The surface this nanobody covers is a highly charged patch of helix and loop, where acidic side chains lie close to arginines. It belongs to a nucleotidyl transferase domain-containing protein from Cafeteria roenbergensis.

Target sequence: MFGYDATDAMLSRILKETRDQRDAGGWLLVTNGDNLYSSFFFEAVKQHMDGPADLIATRFLTRYAIPTEFGKVPNVPLTPAPRMNQIDLGCYVTRISRIRELGVNFVNNTANIRGADGLFTEKLKLNEDGFVMIPRILFFHQ

Starting nanobody: EVQLVESGGGVVQPGGSLRLSCVASRINFKYSRMAWYRQTPGNQRDWLATITSDGTTRYADSVKGRFTVSRDNAKNTVYLQMNSLRPEDTALYYCRDFLDNYWGQGTLVTVSS

The two are predicted to dock like this:
Amino acid sequence: MFGYDATDAMLSRILKETRDQRDAGGWLLVTNGDNLYSSFFFEAVKQHMDGPADLIATRFLTRYAIPTEFGKVPNVPLTPAPRMNQIDLGCYVTRISRIRELGVNFVNNTANIRGADGLFTEKLKLNEDGFVMIPRILFFHQ
Amino acid sequence: EVQLVESGGGVVQPGGSLRLSCVASRINFKYSRMAWYRQTPGNQRDWLATITSDGTTRYADSVKGRFTVSRDNAKNTVYLQMNSLRPEDTALYYCRDFLDNYWGQGTLVTVSS
């Protein structure tokens, strides 16, 4: 479900409610209630939160069948990149101060689109140490 | 066009102190997150410290307790106070603007007896 209008409404509220100094170290995770996370997910992402990164992602599985040499097979491990169609919404956390600095959102002020989760990561204007990919499978996209 | 200019580098003995400055132009400085990095020959730039627009600071473990980042919005300047300097701190020091990812030219710090 690509309800990015609702996601942006909640993001706008979070940005408004965290305008005080408390959100300087805060991070945003957007996910669906049926997604599953390893019990090690938060421990793993926390290790990178004090450094220069603004986006931290993990490898993940998806229930969707992916073409392989053996036919279409679900639950193939995927390695994200911060680009349209190369990342899944639930596999990454984003530094709230970076979102605030740039004023970014998911729908680009027009409409929901497929791939908005990846486009969001492109809008973050990440540089050489702004993205951390944790090479562990810590998220299962349902 | 954004320009970031570092200064204050020089030669200092171990245990000494230096204060680096980075003057920014053509950015909305009071809203910019700023950082300090350093680089030794043949290596990637290492992150040292960040200061947000609201003044929240973060430090790499290698410098925590010895280095202090601060800012003066009236002067569009970010500072790095370096204390208890060690030979391993010898490097070219850069400031960085996170908003648009600009870098300064660097200022050289040499810690040598």

Every structure here is computed, and every effect on binding is a judgment drawn from a prediction model's rating of the interface, with nothing measured. Residues are numbered sequentially along each chain, without an antibody numbering scheme. Each variant is built from, and compared with, the parent sequence, meaning the best design so far. All mutations are in the binder, whose three binding loops are CDR1, CDR2 and CDR3.

## Variant 1

The first mutations are p.Arg33Ile in CDR1 and p.Phe98Gln in CDR3. Binder Arg33 forms salt bridges with target Asp54 and Glu101, while binder Phe98 makes a backbone hydrogen bond to target Arg98. The pair is expected to hurt binding badly. No reliable pose emerges, plausibly because isoleucine cannot pair with the two acids.

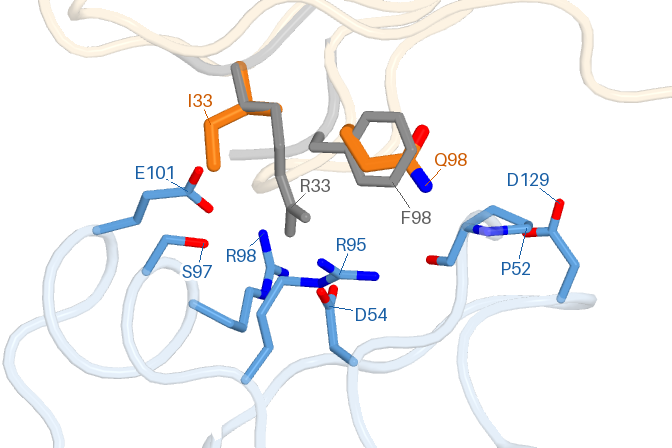
Mutations p.Arg33Ile and p.Phe98Gln laid onto the parent pose, with old side chains gray, new ones orange and target residues, including Asp54, Arg98 and Glu101, blue. Only one of the repeated predictions is pictured each time, with dashes for its possible hydrogen bonds; only those that persist from model to model count as bonds in the text.

## Variant 2

In CDR3, p.Arg96His replaces a salt bridge partner of target Asp129, and p.Asn101Glu alters a residue that grazes target Asn127. Binding is expected to suffer greatly, and the model cannot place the nanobody with confidence. Removing a positive charge and adding a negative one probably suits this acidic loop poorly.

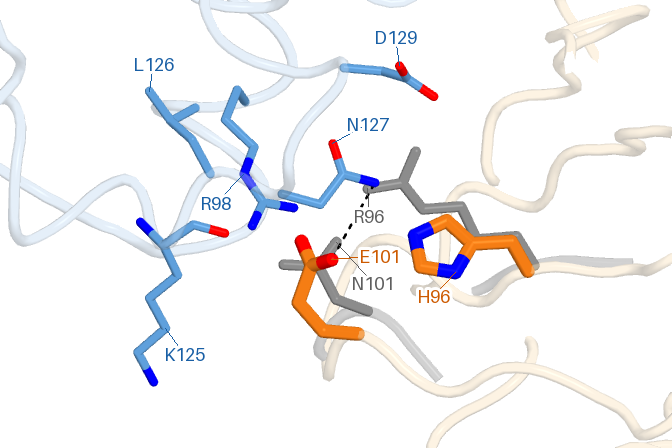
Mutations p.Arg96His and p.Asn101Glu with target Asn127 and Asp129.

## Variant 3

Here p.Arg33His changes the arginine that bridges two target acids, and p.Asp54Glu lengthens a CDR2 residue that brushes target Gln21 and Ala24. Together they are expected to hurt a great deal. The pose becomes uncertain, perhaps because histidine is shorter than arginine and mostly uncharged.

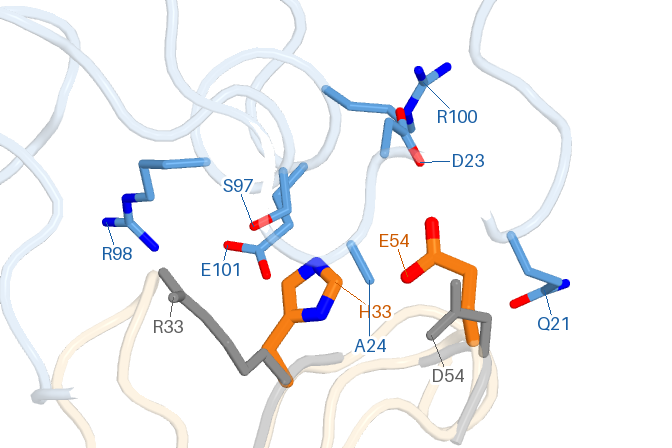
Mutations p.Arg33His and p.Asp54Glu on the parent pose, with target Gln21, Ala24 and Glu101.

## Variant 4

This variant combines p.Asp54Thr, at the light contact with target Gln21 and Ala24, and p.Phe98His, at the backbone bond to target Arg98. It is expected to hurt. With no dependable pose, the contacts cannot say which mutation matters.

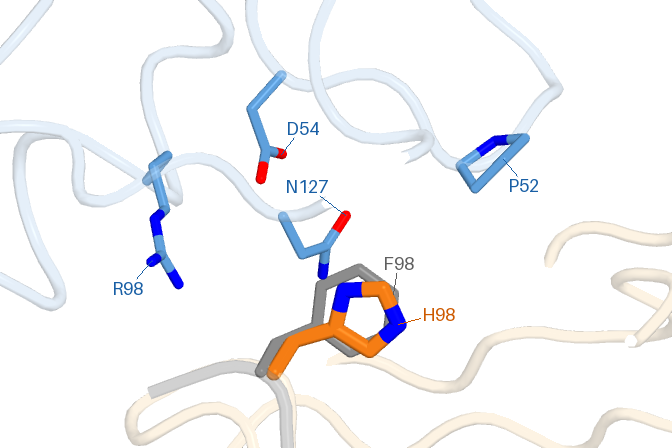
Mutation p.Phe98His with target Pro52, Asp54, Arg98 and Asn127.

## Variant 5

Both p.Arg33Gln and p.Leu99Glu change residues that rest against target Glu101, the arginine also pairing with its charge. The expectation is that they hurt severely. No convincing complex forms in the model; a likely reason is that target Glu101 loses a positive partner and gains a negative neighbor.

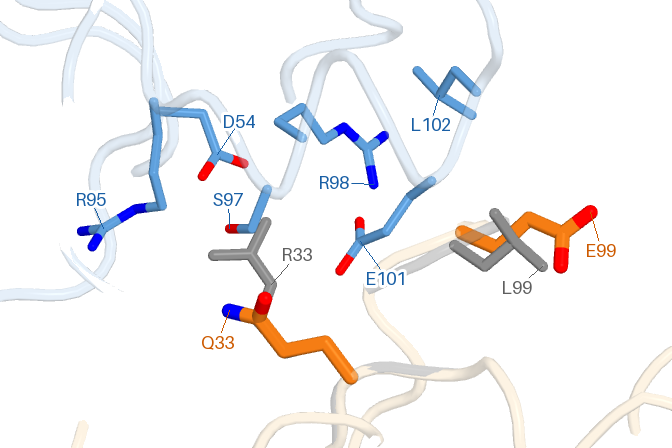
Mutations p.Arg33Gln and p.Leu99Glu on the parent pose, with target Asp54, Glu101 and Leu102.

## Variant 6

Now p.Leu99Glu comes with p.Asn101Phe. The binder's leucine lies against target Glu101, and its asparagine just reaches target Asn127. This combination is expected to hurt sharply, leaving no trustworthy pose. Charge repulsion at binder position 99 may be costly even with binder Arg33 intact, though the bulky phenylalanine could also contribute.

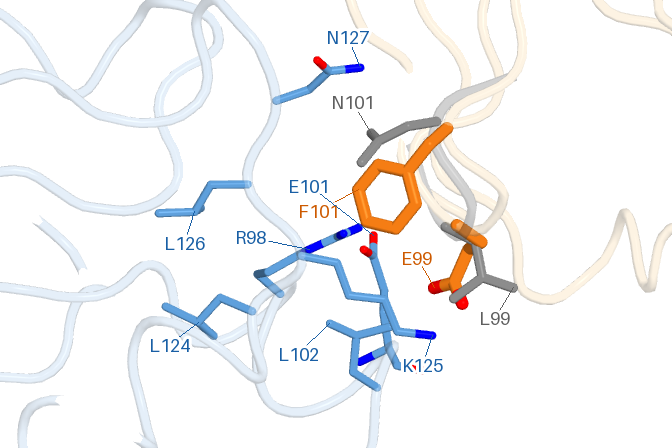
Mutations p.Leu99Glu and p.Asn101Phe on the parent pose, with target Glu101, Leu102 and Asn127.

## Variant 7

The mutation p.Thr56Asp adds charge at a CDR2 site with no stable target contact, while p.Asn101Ser shortens the residue skimming target Asn127. These changes are expected to hurt binding. The nanobody's placement is unresolved, and such faint original contacts offer little explanation.

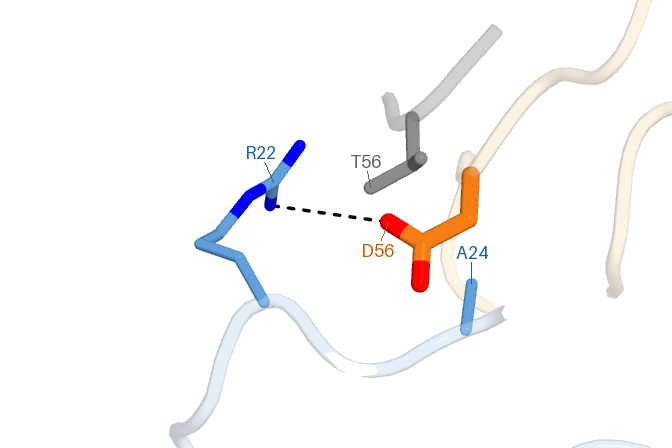
Mutation p.Thr56Asp with target Arg22 and Ala24.

## Variant 8

Two CDR3 residues change: p.Arg96Gln at the salt bridge to target Asp129, and p.Phe98Met at the backbone bond to target Arg98. Heavy damage to binding is expected, and the model settles on no pose. A backbone bond can survive a side chain swap, so the lost charge is the likelier cause.

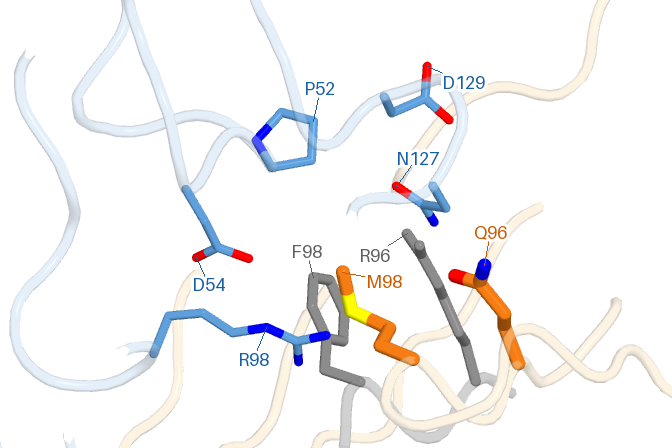
Mutations p.Arg96Gln and p.Phe98Met with target Pro52, Arg98 and Asp129.

## Variant 9

Aromatic rings enter CDR2 through p.Asp54Trp and p.Thr56Phe. The aspartate lightly touches target Gln21 and Ala24, and the threonine has no regular partner. The mutations are expected to hurt. No clear pose results, possibly because two large rings are hard to fit at this edge.

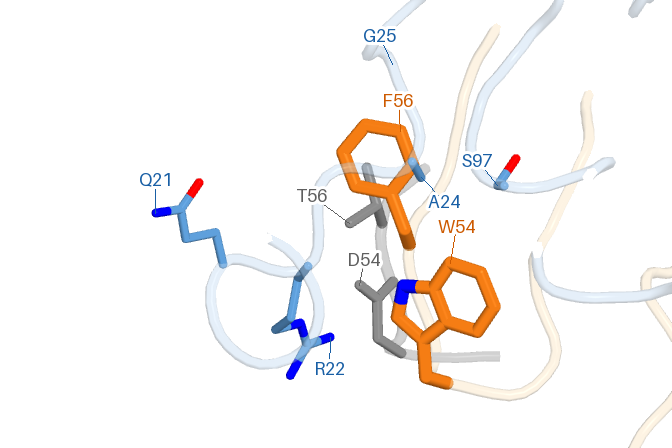
Mutations p.Asp54Trp and p.Thr56Phe with target Gln21, Arg22 and Ala24.

## Variant 10

This time p.Arg96Gln, at the bridge to target Asp129, accompanies p.Asp100Glu, at a CDR3 site without a lasting contact. The pairing is expected to hurt greatly, with no credible pose. Since the second change is conservative, suspicion again falls on losing the arginine.

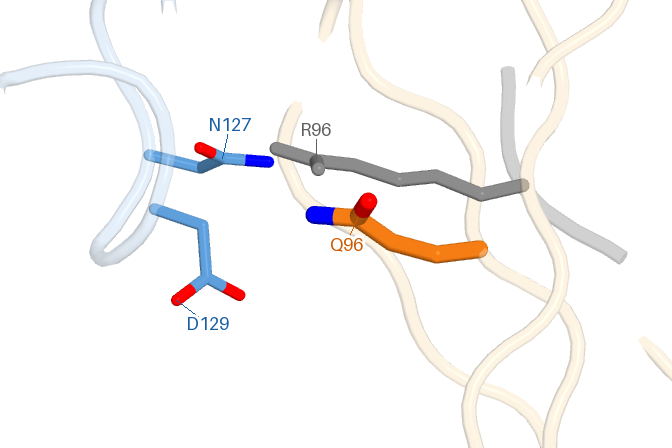
Mutation p.Arg96Gln with target Asn127 and Asp129.

## Variant 11

With p.Tyr31Ile in CDR1 and p.Ser53Val in CDR2, branched hydrophobic side chains replace two residues that make no consistent target contact. This is expected to help, and the variant becomes the parent sequence. Neither new residue holds a contact either, so the gain has no direct explanation; an effect on loop shape is one possibility.

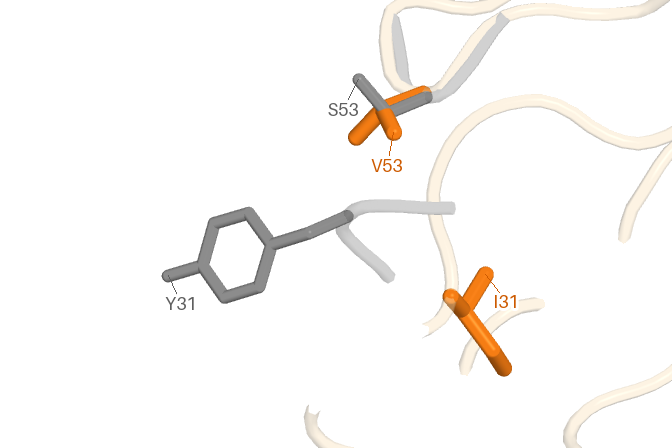
Mutations p.Tyr31Ile and p.Ser53Val, with the old binder laid onto the new pose and no target residue close enough to draw.

## Variant 12

Next come p.Arg58Asn in CDR2 and p.Phe98Met. In the current parent sequence, binder Arg58 forms a salt bridge with target Asp23 and leans on target Asp50, but sits near the like charge of target Arg95. Binder Phe98 has its backbone bond to target Arg98. The two mutations are expected to help, and both are carried forward.

Binder Asn58 only grazes target Met49, Asp50 and Arg95, while binder Met98 keeps the backbone bond and adds another to target Asn127. Elsewhere, binder Trp47 packs against target Asp50, binder Lys64 forms a salt bridge with that same acid, and binder Thr56 meets target Ala24. Binder Tyr37 stops packing against target Asp129, and binder Arg96 loses a hydrogen bond to target Asn127. Reduced repulsion or a more flexible side chain may let the nanobody settle better, but neither effect is isolated.

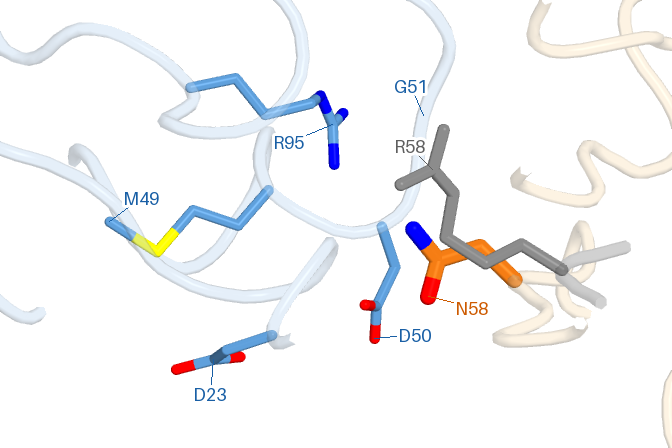
Mutation p.Arg58Asn with target Asp23, Met49, Asp50 and Arg95.

## Variant 13

Two side chains grow through p.Thr56Ile and p.Leu99Phe. The threonine rests on target Ala24; the leucine lies against target Glu101 and Leu102 and makes a backbone bond to target Arg98. The change is expected to hurt badly.

Binder Phe99 keeps the leucine's contacts, but binder Ile56 leaves target Ala24 and merely brushes target Asp23. Binder Tyr37 and Met98 gain packing against target Asp129 and Pro52, respectively. However, binder Arg33 no longer packs against target Glu101, and binder Lys64 loses its salt bridge. The extra bulk may shift the whole interface.

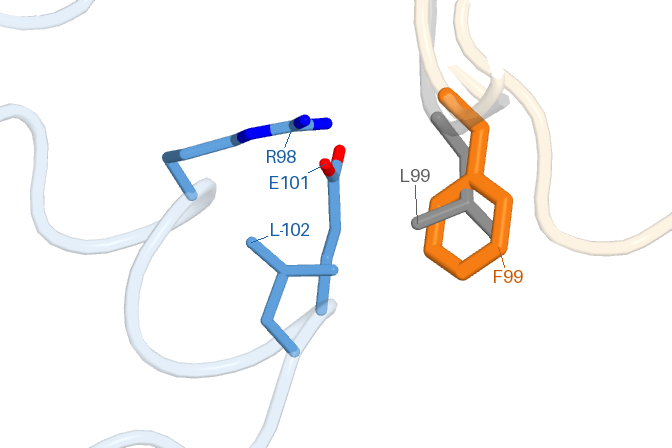
Mutation p.Leu99Phe with target Arg98, Glu101 and Leu102.

## Variant 14

This variant carries p.Gly55Asp and p.Thr56Val in CDR2, plus p.Asp100Asn in CDR3. Of the old residues, only the threonine has a steady contact, with target Ala24. The trio is expected to help, and it joins the parent sequence.

Binder Val56 keeps the packing against target Ala24, and binder Asn100 still has no regular partner. Binder Asp55 lightly touches target Arg22, which also gains a backbone hydrogen bond with binder Asp54. Valine is a nonpolar match for threonine's size, and an acid may suit the nearby arginine, though the credit cannot be divided.

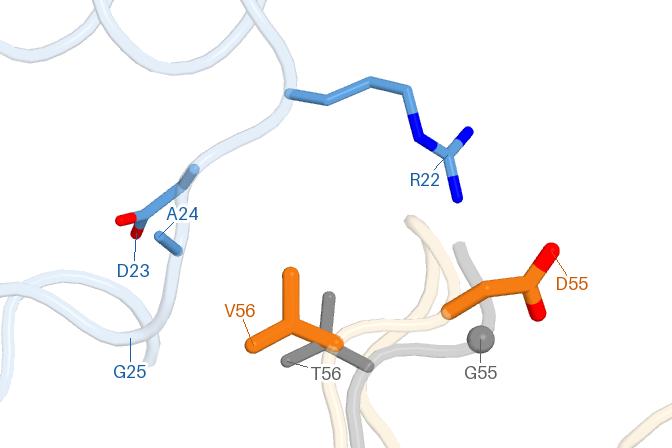
Mutations p.Gly55Asp and p.Thr56Val with target Arg22, Asp23 and Ala24.

## Variant 15

Neighbors in CDR3 change through p.Met98Val and p.Leu99Glu. The methionine sits against target Pro52, with backbone bonds to target Arg98 and Asn127, and the leucine covers target Glu101 and Leu102. The expected harm is large, and the pose is no longer dependable. Placing an acid beside target Glu101 is again a plausible cause, and the branched valine might also strain the loop.

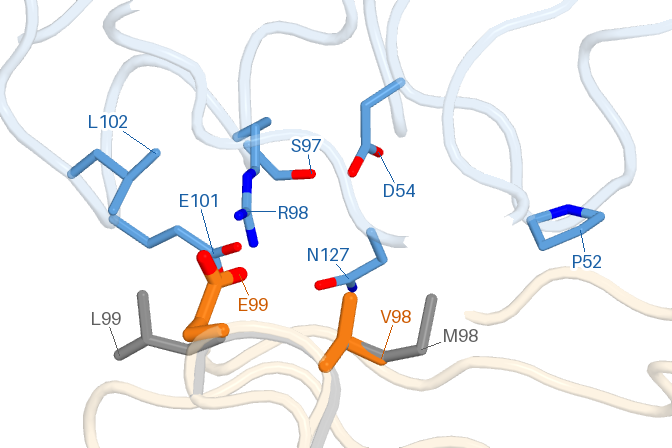
Mutations p.Met98Val and p.Leu99Glu on the parent pose, with target Pro52, Glu101 and Leu102.

## Variant 16

Here p.Arg33Lys changes the partner of target Asp54 and Glu101, while p.Asp54Trp replaces the binder residue whose backbone bond reaches target Arg22. They are expected to hurt severely, and the model finds no firm placement. Lysine keeps the charge but may be unable to span two acids as arginine's broad tip does. The tryptophan could also be responsible.

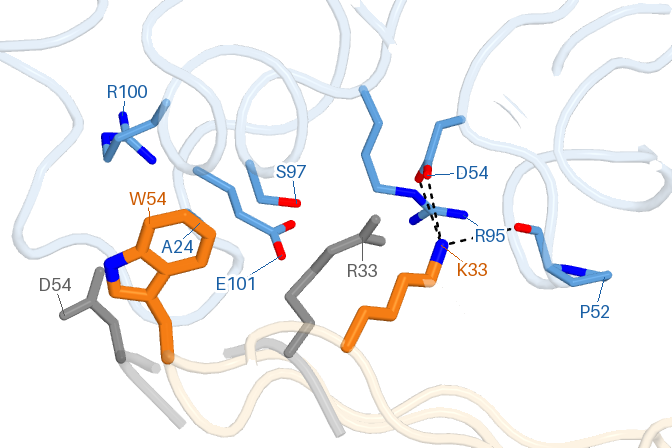
Mutations p.Arg33Lys and p.Asp54Trp with target Ala24, Asp54 and Glu101.

## Variant 17

The mutation p.Leu99Pro replaces the leucine on target Glu101 and Leu102. Alongside it, p.Asn101Lys replaces an asparagine that now packs against target Asn127 and hydrogen bonds to target Glu128. Binding is expected to be hurt substantially, with no reliable pose. Proline may distort CDR3, and lysine may be too long to reproduce the asparagine's contacts.

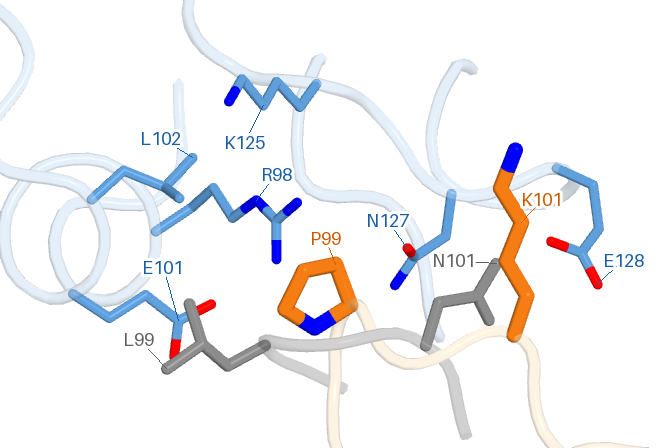
Mutations p.Leu99Pro and p.Asn101Lys on the parent pose, with target Glu101, Leu102, Asn127 and Glu128.

## Variant 18

This variant pairs p.Arg96Tyr with p.Leu99Glu. Binder Arg96 now lies along target Asn127 and bridges to target Glu128 and Asp129, while the leucine contacts target Glu101 and Leu102. The mutations are expected to hurt a great deal. The pose is left undetermined, probably because CDR3 loses a positive charge and gains a negative one while facing acids.

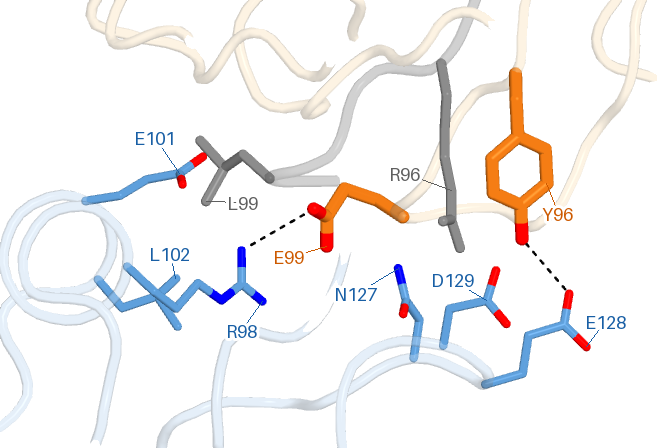
Mutations p.Arg96Tyr and p.Leu99Glu with target Glu101, Leu102, Glu128 and Asp129.

## What this target wants

The best design is variant 14, which carries p.Tyr31Ile, p.Ser53Val, p.Gly55Asp, p.Thr56Val, p.Arg58Asn, p.Phe98Met and p.Asp100Asn. It is predicted to bind far better than the starting nanobody, with moderate confidence in the modelled interface.

Final sequence: EVQLVESGGGVVQPGGSLRLSCVASRINFKISRMAWYRQTPGNQRDWLATITVDDVTNYADSVKGRFTVSRDNAKNTVYLQMNSLRPEDTALYYCRDMLNNYWGQGTLVTVSS

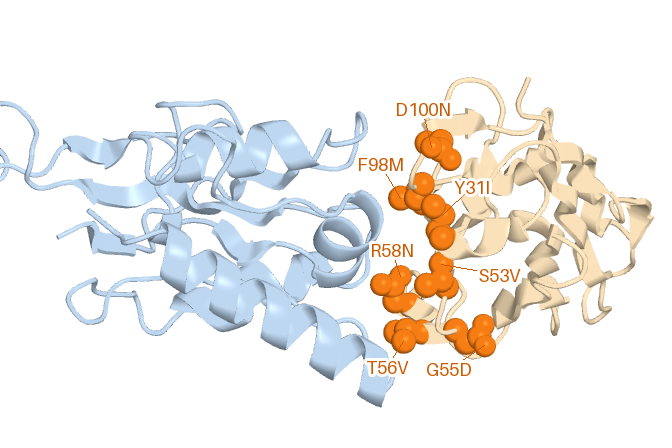
The final complex, with the target pale blue, the binder pale orange and the side chains that differ from the start as orange spheres.

The predictions favor two arginine anchors on the binder: Arg33 for target Asp54 and Glu101, and Arg96 for target Glu128 and Asp129. In CDR3 they favor methionine at 98 against target Pro52, leucine at 99 against target Glu101 and Leu102, and asparagine at 101 beside target Asn127 and Glu128. The framework contributes too, with binder Tyr37 hydrogen bonding to target Asp129 and binder Trp47 lying across target Asp50, Gly51 and Pro52.

Around this core, the favored binder has branched hydrophobic residues at 31 and 53, aspartates at 54 and 55 near target Arg22, a compact valine at 56 on target Ala24, and neutral asparagines at 58 and 100. Because mutations always come in groups here, each preference is an inference. On that evidence, the predictions argue against replacing either arginine anchor, putting an acid, a proline or a ring at binder position 99, and crowding binder positions 54 and 56 with larger side chains.